# Designing a nanobody against a UBP-type domain-containing protein

The target is a UBP-type domain-containing protein, possibly one domain of it: MSDDRAPADRWTVAADGGRPEGRTCSHTERAADGLGAFDGRGCEECVAAGSTWVHLRMCLVCGHVGCCDSSRGAHATAHYERSGHPLVRSVEPGETWAWCYTDEVFLLPAGP

The starting nanobody: EVQLVESGGGLVQAGGSLRLSCVASGITLRYTLMAWYRQPPGNERDWVATIADDQIKYADSVKGRFTVSRDNAKNTLYLQMNSLEPEDTATYYCWDTNTKIWGQGTLVTVSS

Predicted structure:
């Protein structure tokens, strides 16, 4: 173990007015450090199939880009179902939220 | 300045329906993680639902009866409440999770 700097938790459970109290996400540490900024690519499955999407999500574990549940393919959710990767963020401009499929909670970026 | 104004509350018989509106100014709902809460008379505020884009989580007590939606062109969040029960009697508030701003609330009274 050559690096003793633990990354700051990049994601926190969104505030919900205090209910449910003490709600946590047991998966925020699964978010990978090295995915980089979103580069504007489309839903991987839709591109391969010649299909379209409504909005895009990126898996925070591996960087898979899939379409949202309002899209015909719902490929971000399908990716969760196949891989077990629990965290997805929106990559739509202006959106900063993420979702944990397993704990069913919204996440927001931890403060600077 | 951010403002949230709820409307659409009133008196309804058990089994009935109401649609609440929350009009926002000073924020763009398209980009915002928003929630509905309710405060029964003499009790603390209870979480009802949270929405970002097409990702929605409902409290178990309202699942299947309440539906959240929004109209981004009108910057308005909606709560459709069906199959209302006397225990749904409360003042209903919308809430912006980023700015932590509450609306003034709209009262819903469900008579038996």
């Amino acid at each position: 173990m050559s690096d003793d700097r633990a990354p700051a938790d990049r994601w926190t459970v969104a505030a919900d007015g205090g209910r449910p109290e003490g709600r946590t996400c047991s998966h925020t540490e699964r978010a990978a450090d090295g995915l980089g900024a979103f580069d504007g690519r489309g839903c991987e499955e839709c591109v391969a199939a010649g299909s379209t999407w409504v909005h895009l999500r990126m898996c925070l574990v591996c960087g898979h880009v899939g379409c949202c549940d309002s899209s015909r393919g719902a490929h971000a959710t399908a990716h969760y179902e196949r891989s077990g990767h629990p965290l997805v963020r929106s990559v739509e401009p202006g959106e900063t939220w993420a979702w944990c499929y397993t704990d069913e909670v919204f996440l927001l970026p931890a403060g600077p | 300045e951010v403002q949230l104004v709820e409307s659409g509350g009133g008196l309804v018989q058990a089994g009935g329906s109401l649609r609440l509106s929350c009009v926002a100014s000073g924020i763009t709902l398209r980009y915002t993680l928003m929630a509905w809460y309710r405060q029964p008379p003499g009790n603390e505020r209870d979480w009802v639902a949270t929405i970002a884009d097409d990702q929605i989580k409902y409290a178990d007590s309202v699942k299947g009866r309440f539906t959240v939606s929004r109209d981004n062109a009108k910057n308005t969040l909606y709560l459709q409440m069906n199959s209302l029960e006397p225990e749904d009697t409360a003042t209903y508030y919308c809430w912006d999770t980023n700015t932590k701003i509450w609306g003034q609330g709209t009262l819903v009274t469900v008579s038996s």

All structures and binding effects described here come from computation rather than experiment.

## CDR2 and its surroundings

What happens if the binder, numbered sequentially like the target, takes Asp54Gln, Gln55Asn and Ile56Leu? Its Asp54 forms a salt bridge with target Arg57, rests against target Cys68, and hydrogen-bonds to the target's Ser70 and Asp69 backbone. Binder Gln55 lies on the target's aromatic patch of Trp97, Trp99 and Phe106, which binder Ile56 only grazes.

The mutations are predicted to weaken binding greatly, and the mutant cannot be placed reliably. Losing the charge that pairs with target Arg57 is a plausible cause.

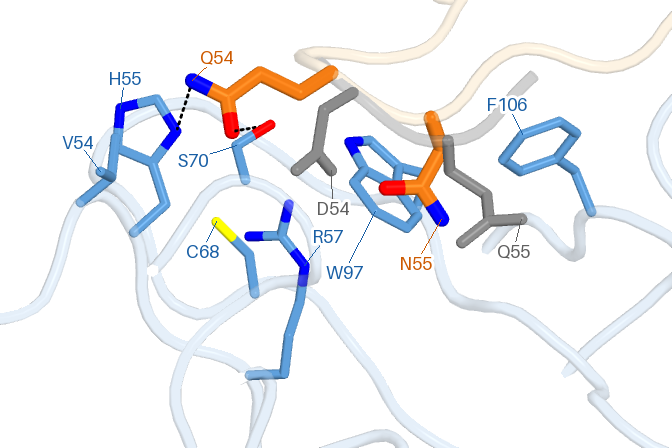
Binder Asp54Gln and Gln55Asn near target Arg57, Ser70 and Trp97, with old side chains gray, new ones orange and target residues blue. In every panel, a dashed line is a polar contact in that particular model; the discussion ignores those that don't recur across predictions.

How about Ala52Lys, Asp53Pro and Asp54Glu? Binder Ala52 sits against target Trp97 and Phe106, while binder Asp53 hydrogen-bonds to target His55 and, like its neighbor, pairs with target Arg57.

Predicted binding weakens sharply, so the starting design remains the current lead. No dependable structure emerges, but lysine may crowd the aromatic rings, proline removes a charge, and glutamate may reach too far.

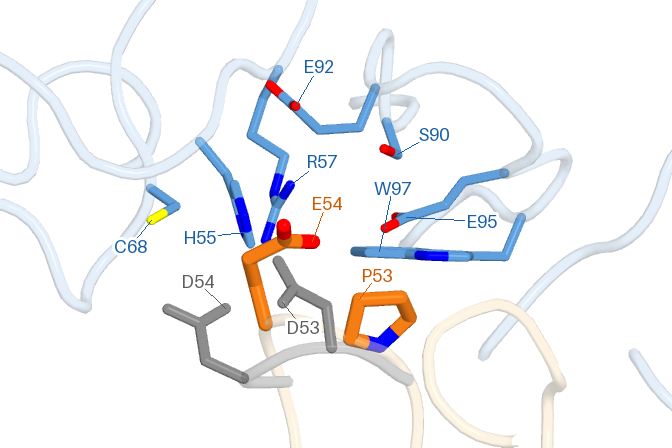
Binder Asp54Glu and Asp53Pro, overlaid on the earlier pose, near target His55, Arg57 and Trp97.

What do Thr32Gln, Ile51Val and Lys57Asn do? Binder Thr32 has no lasting contact, Ile51 brushes target Phe106, and binder Lys57 leans on target Trp99 while forming a salt bridge with target Glu104.

Together they are predicted to strengthen binding, and all three are kept. Binder Asn57 still meets target Trp99 and hydrogen-bonds to the backbone of target Glu104, while the other two positions stay marginal. These contacts do not clearly explain the gain.

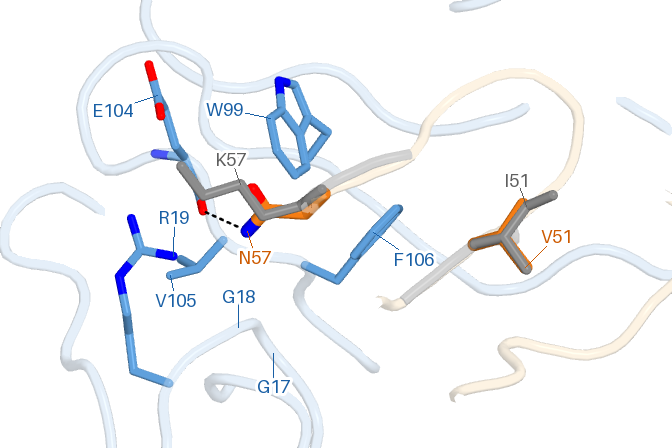
Binder Lys57Asn and Ile51Val near target Trp99, Glu104 and Phe106.

Where do Tyr31Phe, Asp54Gln and Asn57Gly take the current lead? Binder Tyr31 rests on target Gly94, binder Asp54 engages target Arg57 and Ser70, and binder Asn57 touches target Trp99 and Glu104.

This set is predicted to weaken binding severely, leaving the binder's placement uncertain. Glutamine can form hydrogen bonds but not aspartate's salt bridge, which may matter here, and glycine could also loosen the loop.

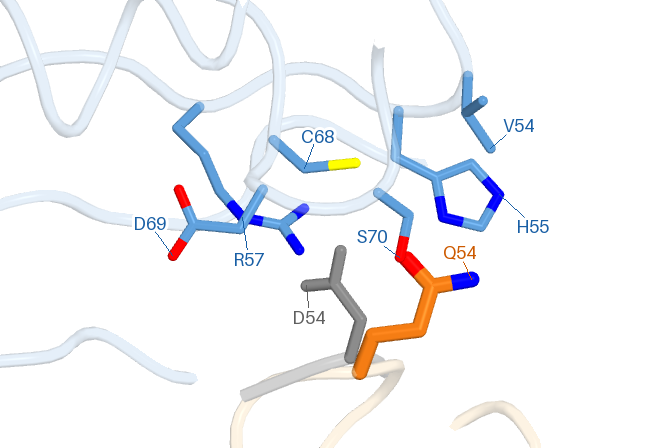
Binder Asp54Gln near target Arg57, Asp69 and Ser70.

What if Gln55Ile, on the target's aromatic patch, accompanies the reversions Val51Ile and Asn57Lys? Binder Val51 skims target Phe106, and binder Asn57 holds the backbone of target Glu104.

Predicted binding is essentially unchanged, and the current lead stays. Binder Ile55 covers the same aromatic residues, Lys57 regains its salt bridge, and new contacts appear elsewhere with target Asp16, Glu95 and Thr96. The mutations may each be neutral or may offset one another.

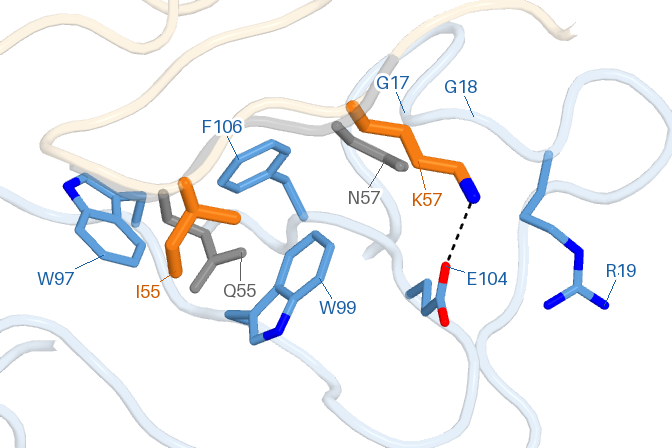
Binder Asn57Lys and Gln55Ile near target Trp97, Trp99, Glu104 and Phe106.

## CDR3 alongside CDR2

How does a mutant with Ile56Trp, Trp95Tyr and Asn98Leu fare? In the current lead, Trp95 lies against target Asp16, while binder Ile56 and Asn98 only just reach target Phe106 and Thr96, respectively.

The combination is predicted to weaken binding and is dropped. Binder Trp56 makes only glancing contact despite its size, Tyr95 hardly reaches target Asp16, and binder Leu98 finds no regular partner. Binder Arg30 also loses its hydrogen bond to target His55. Thinner packing may contribute to the loss.

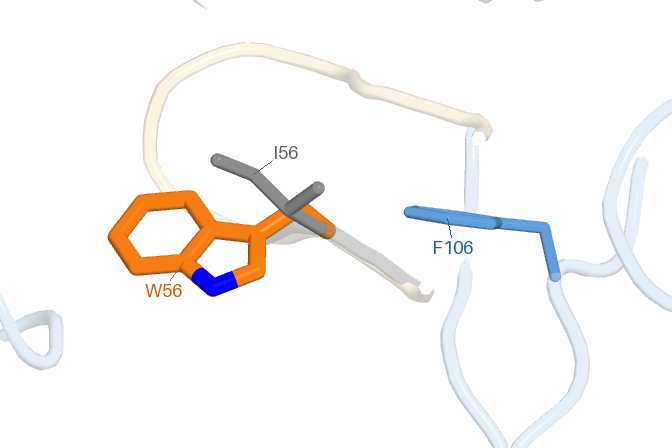
Binder Ile56Trp near target Phe106.

What comes of pairing Asn57Lys with Thr97Tyr? Binder Asn57 contacts target Trp99 and Glu104, and binder Thr97 hydrogen-bonds to target Asp16.

The pair is predicted to strengthen binding and joins the current lead. Binder Lys57 restores the salt bridge to target Glu104. Binder Tyr97 spreads over target Ala14, Ala15 and Leu108 and hydrogen-bonds to the Ala15 backbone. Elsewhere, binder Asn98 gains a hydrogen bond to target Thr96, while some packing on target Asp16 and Arg19 disappears. An aromatic ring plausibly suits the nonpolar alanines and leucine, though neither mutation is tested alone.

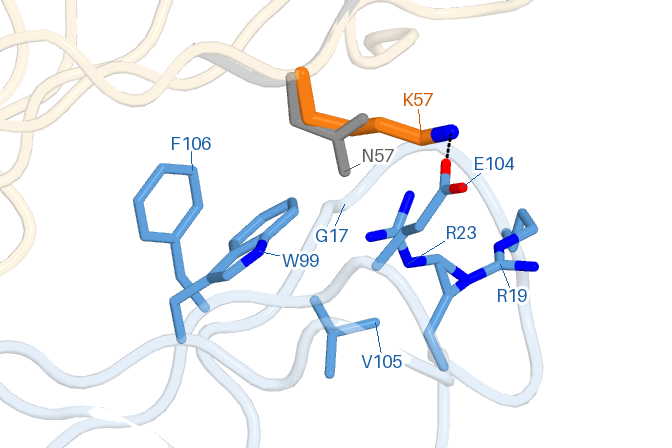
Binder Asn57Lys near target Arg19, Trp99 and Glu104.

And Asp54Thr, Ile56Thr and Tyr97Lys? These replace a partner of target Arg57, a light contact with target Phe106, and the ring lying on target Ala14, Ala15 and Leu108.

They are predicted to weaken binding greatly, with no trustworthy arrangement of the complex. Threonine cannot supply aspartate's charge, and lysine probably covers a nonpolar surface less well than tyrosine.

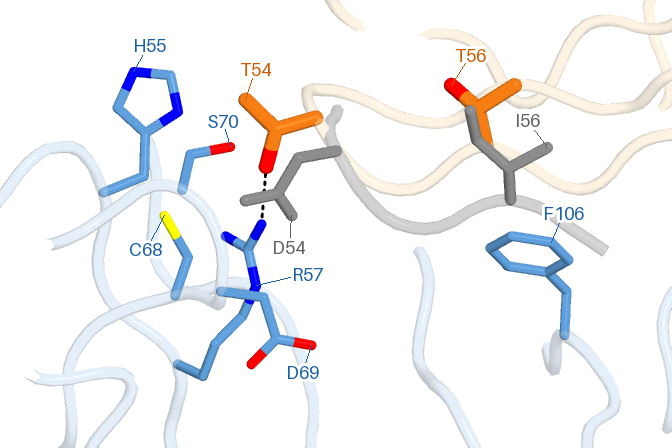
Binder Asp54Thr and Ile56Thr near target Arg57, Ser70 and Phe106.

What follows from Thr50Tyr, Asp54Leu and Asn98Thr? Binder Thr50 sits on target Phe106, binder Asp54 bonds with target Arg57 and Ser70, and binder Asn98 with target Thr96.

Binding is predicted to weaken steeply, and the new contacts cannot be assigned. Leucine is branched like aspartate, but its side chain accepts no hydrogen bonds, so it would likely leave this polar site unsatisfied. The added tyrosine might also lack room.

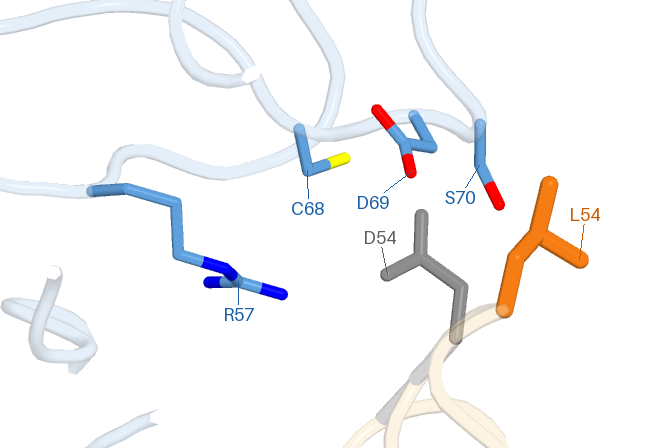
Binder Asp54Leu near target Arg57, Cys68, Asp69 and Ser70.

## CDR1 alongside CDR2

Which way do Tyr31Leu and Val51Phe move the design? Binder Tyr31 now rests against target Glu95, and binder Val51 is at the fringe of target Phe106.

These two are predicted to weaken binding and are set aside. Binder Leu31 meets target Gly94 instead, and binder Phe51 gains no firmer contact. Binder Arg30 loses its hydrogen bond to target His55, and binder Tyr37 its packing on target Asp16. The bulky phenylalanine may shift the binder's own structure.

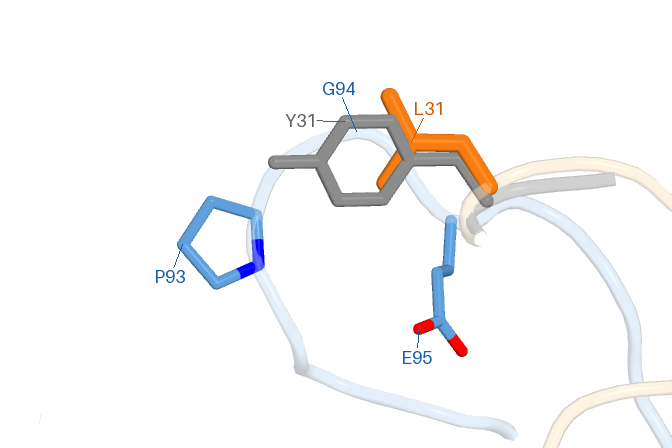
Binder Tyr31Leu near target Pro93, Gly94 and Glu95.

What about Leu33Lys with Asp54Asn? Binder Leu33 nestles against target Phe106 and Leu108, while binder Asp54 faces target Arg57 and Ser70.

The prediction is for far weaker binding, without a reliable structure. Asparagine keeps aspartate's shape but not its charge, which again suggests a role for the salt bridge. However, a lysine against hydrophobic side chains could be just as costly.

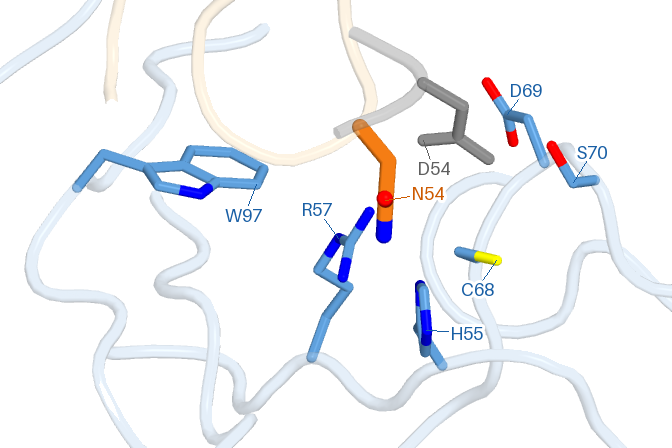
Binder Asp54Asn, overlaid on the earlier pose, near target Arg57, Asp69 and Ser70.

How do Tyr31Ile, Gln55Ile and Thr99Asn play out? Binder Tyr31 touches target Glu95, binder Gln55 lies across the target's aromatic patch, and binder Thr99 has no consistent partner.

They are predicted to strengthen binding, making this mutant the current lead. Binder Ile31 contacts target Gly94 and Glu95, while binder Ile55 keeps the aromatic contacts and Asn99 remains free. Binder Asp53 no longer sits near the like charge of target Glu95, although binder Arg30 loses its bond to target His55 and binder Lys57 leaves target Trp99. Less repulsion and a more hydrophobic contact may both help, but Gln55Ile also appears in an earlier mutant with no net gain.

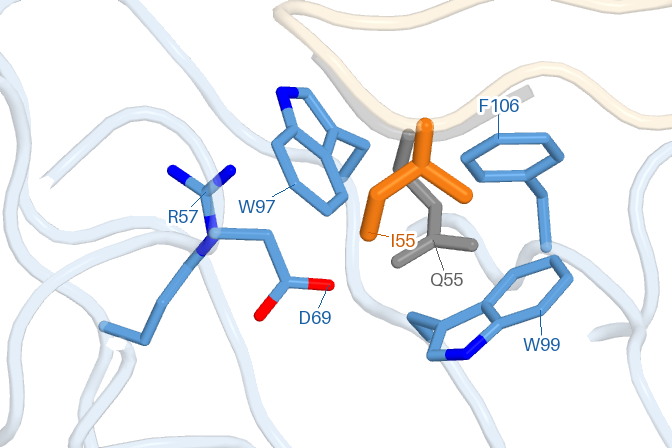
Binder Gln55Ile near target Trp97, Trp99 and Phe106.

## Around the target's aromatic patch

Do Val51Ile and Asn98Thr make a difference? Binder Val51 grazes target Phe106, and binder Asn98 hydrogen-bonds to target Thr96.

Binding is predicted to stay about level, so neither is adopted. Binder Ile51 remains peripheral and Thr98 loses the hydrogen bond. That bond may be worth little, as is common when water can take a partner's place.

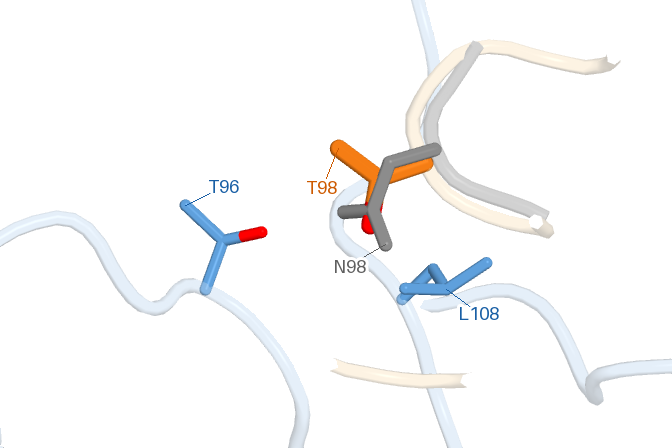
Binder Asn98Thr near target Thr96 and Leu108.

What is the effect of Asp53Tyr with Asn98Leu? Binder Asp53 contacts target His55, Arg57 and Trp97, and binder Asn98 still bonds to target Thr96.

This pair is predicted to weaken binding greatly. Binder Tyr53 lies on target Val54 and His55 without the former salt bridge or hydrogen bond, and binder Leu98 reaches target Leu108. Binder Asp54 loses part of its hold on target Ser70, and binder Tyr37 its bond to the backbone of target Ala15. The large neutral ring probably disrupts the polar network around it.

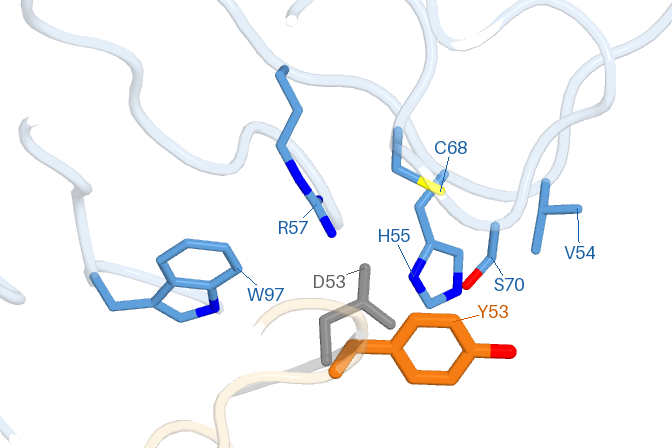
Binder Asp53Tyr near target Val54, His55, Arg57 and Ser70.

How does the design respond to Ile55Pro and Tyr97Arg? Binder Ile55 covers the target's aromatic patch, and binder Tyr97 covers target Ala14, Ala15 and Leu108.

Predicted binding weakens drastically, and no clear binding position is found. Proline may distort CDR2, while arginine brings charge to a largely nonpolar surface.

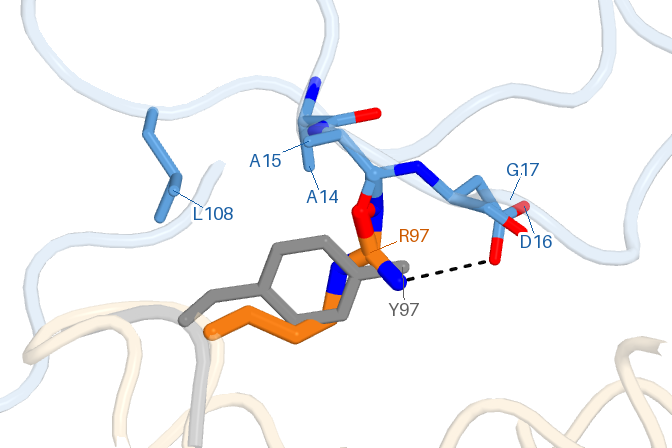
Binder Tyr97Arg near target Ala14, Ala15, Asp16 and Leu108.

What would you expect from Ala52Trp, Tyr97Asp and Asn98His? Binder Ala52 fits against target Trp97 and Phe106, while binder Tyr97 and Asn98 hydrogen-bond to target Ala15 and Thr96, respectively.

The three are predicted to weaken binding severely, and the mutant's contacts remain unresolved. Tryptophan may be too large for alanine's space, and aspartate gives up the tyrosine's broad packing surface.

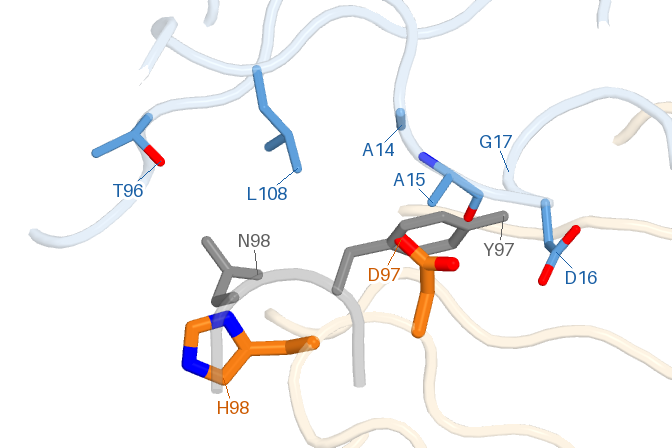
Binder Tyr97Asp and Asn98His near target Ala15, Asp16, Thr96 and Leu108.

What of Arg30Asn, Ala52Gly and Asn98Thr? Binder Arg30 now only brushes target Glu95, binder Ala52 touches target Trp97 and Phe106, and binder Asn98 bonds to target Thr96.

These mutations are predicted to weaken binding by a large margin. All three new residues make only faint contact. Binder Asp53 also stops packing against target Arg57 and again lies near the negative charge of target Glu95. Since Asn98Thr is tolerated in an earlier mutant, the likelier causes are the loss of alanine's methyl group or of arginine's positive charge.

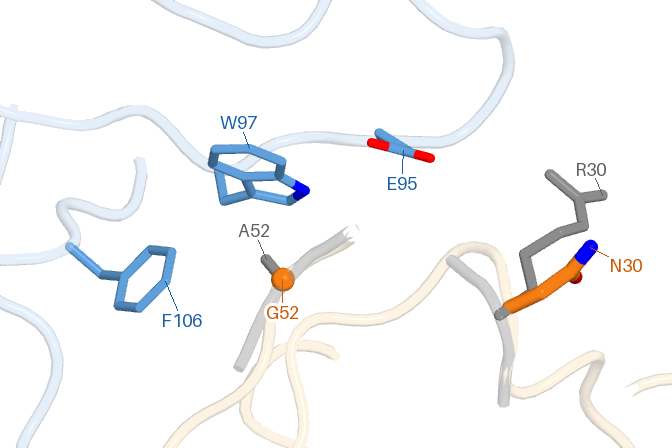
Binder Ala52Gly and Arg30Asn near target Glu95, Trp97 and Phe106.

## The whole interface

The best design overall carries Tyr31Ile, Thr32Gln, Ile51Val, Gln55Ile, Thr97Tyr and Thr99Asn, which together are predicted to strengthen binding greatly over the start.

Its sequence: EVQLVESGGGLVQAGGSLRLSCVASGITLRIQLMAWYRQPPGNERDWVATVADDIIKYADSVKGRFTVSRDNAKNTLYLQMNSLEPEDTATYYCWDYNNKIWGQGTLVTVSS

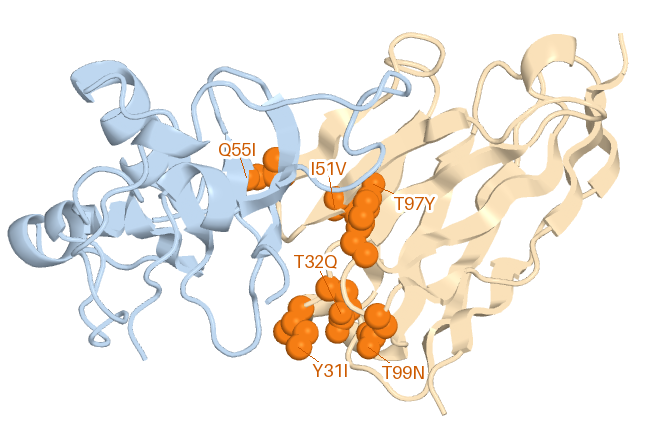
The final complex, with the target pale blue, the binder pale orange and side chains that differ from the start as orange spheres.

The predictions favor aspartates at binder positions 53 and 54, facing target His55, Arg57 and the Cys68 to Ser70 loop. Every mutant replacing either is predicted to bind far more weakly, even with glutamate or asparagine at 54, though each also carries other mutations.

Beside this polar anchor, they favor nonpolar packing: a small alanine at binder 52 and isoleucine or glutamine at 55 on the target's aromatic patch, leucine at 33 against target Phe106 and Leu108, and tyrosine at binder 97 over target Ala14, Ala15 and Leu108. Binder Ile31 rests on target Gly94 and Glu95, and the unmutated framework residues Tyr37 and Trp47 hold the loop around target Asp16. Binder position 57 accommodates lysine or asparagine opposite target Glu104.

The predictions argue against prolines at binder 53 or 55, bulky residues or glycine at 52, and charged side chains at 33 or 97.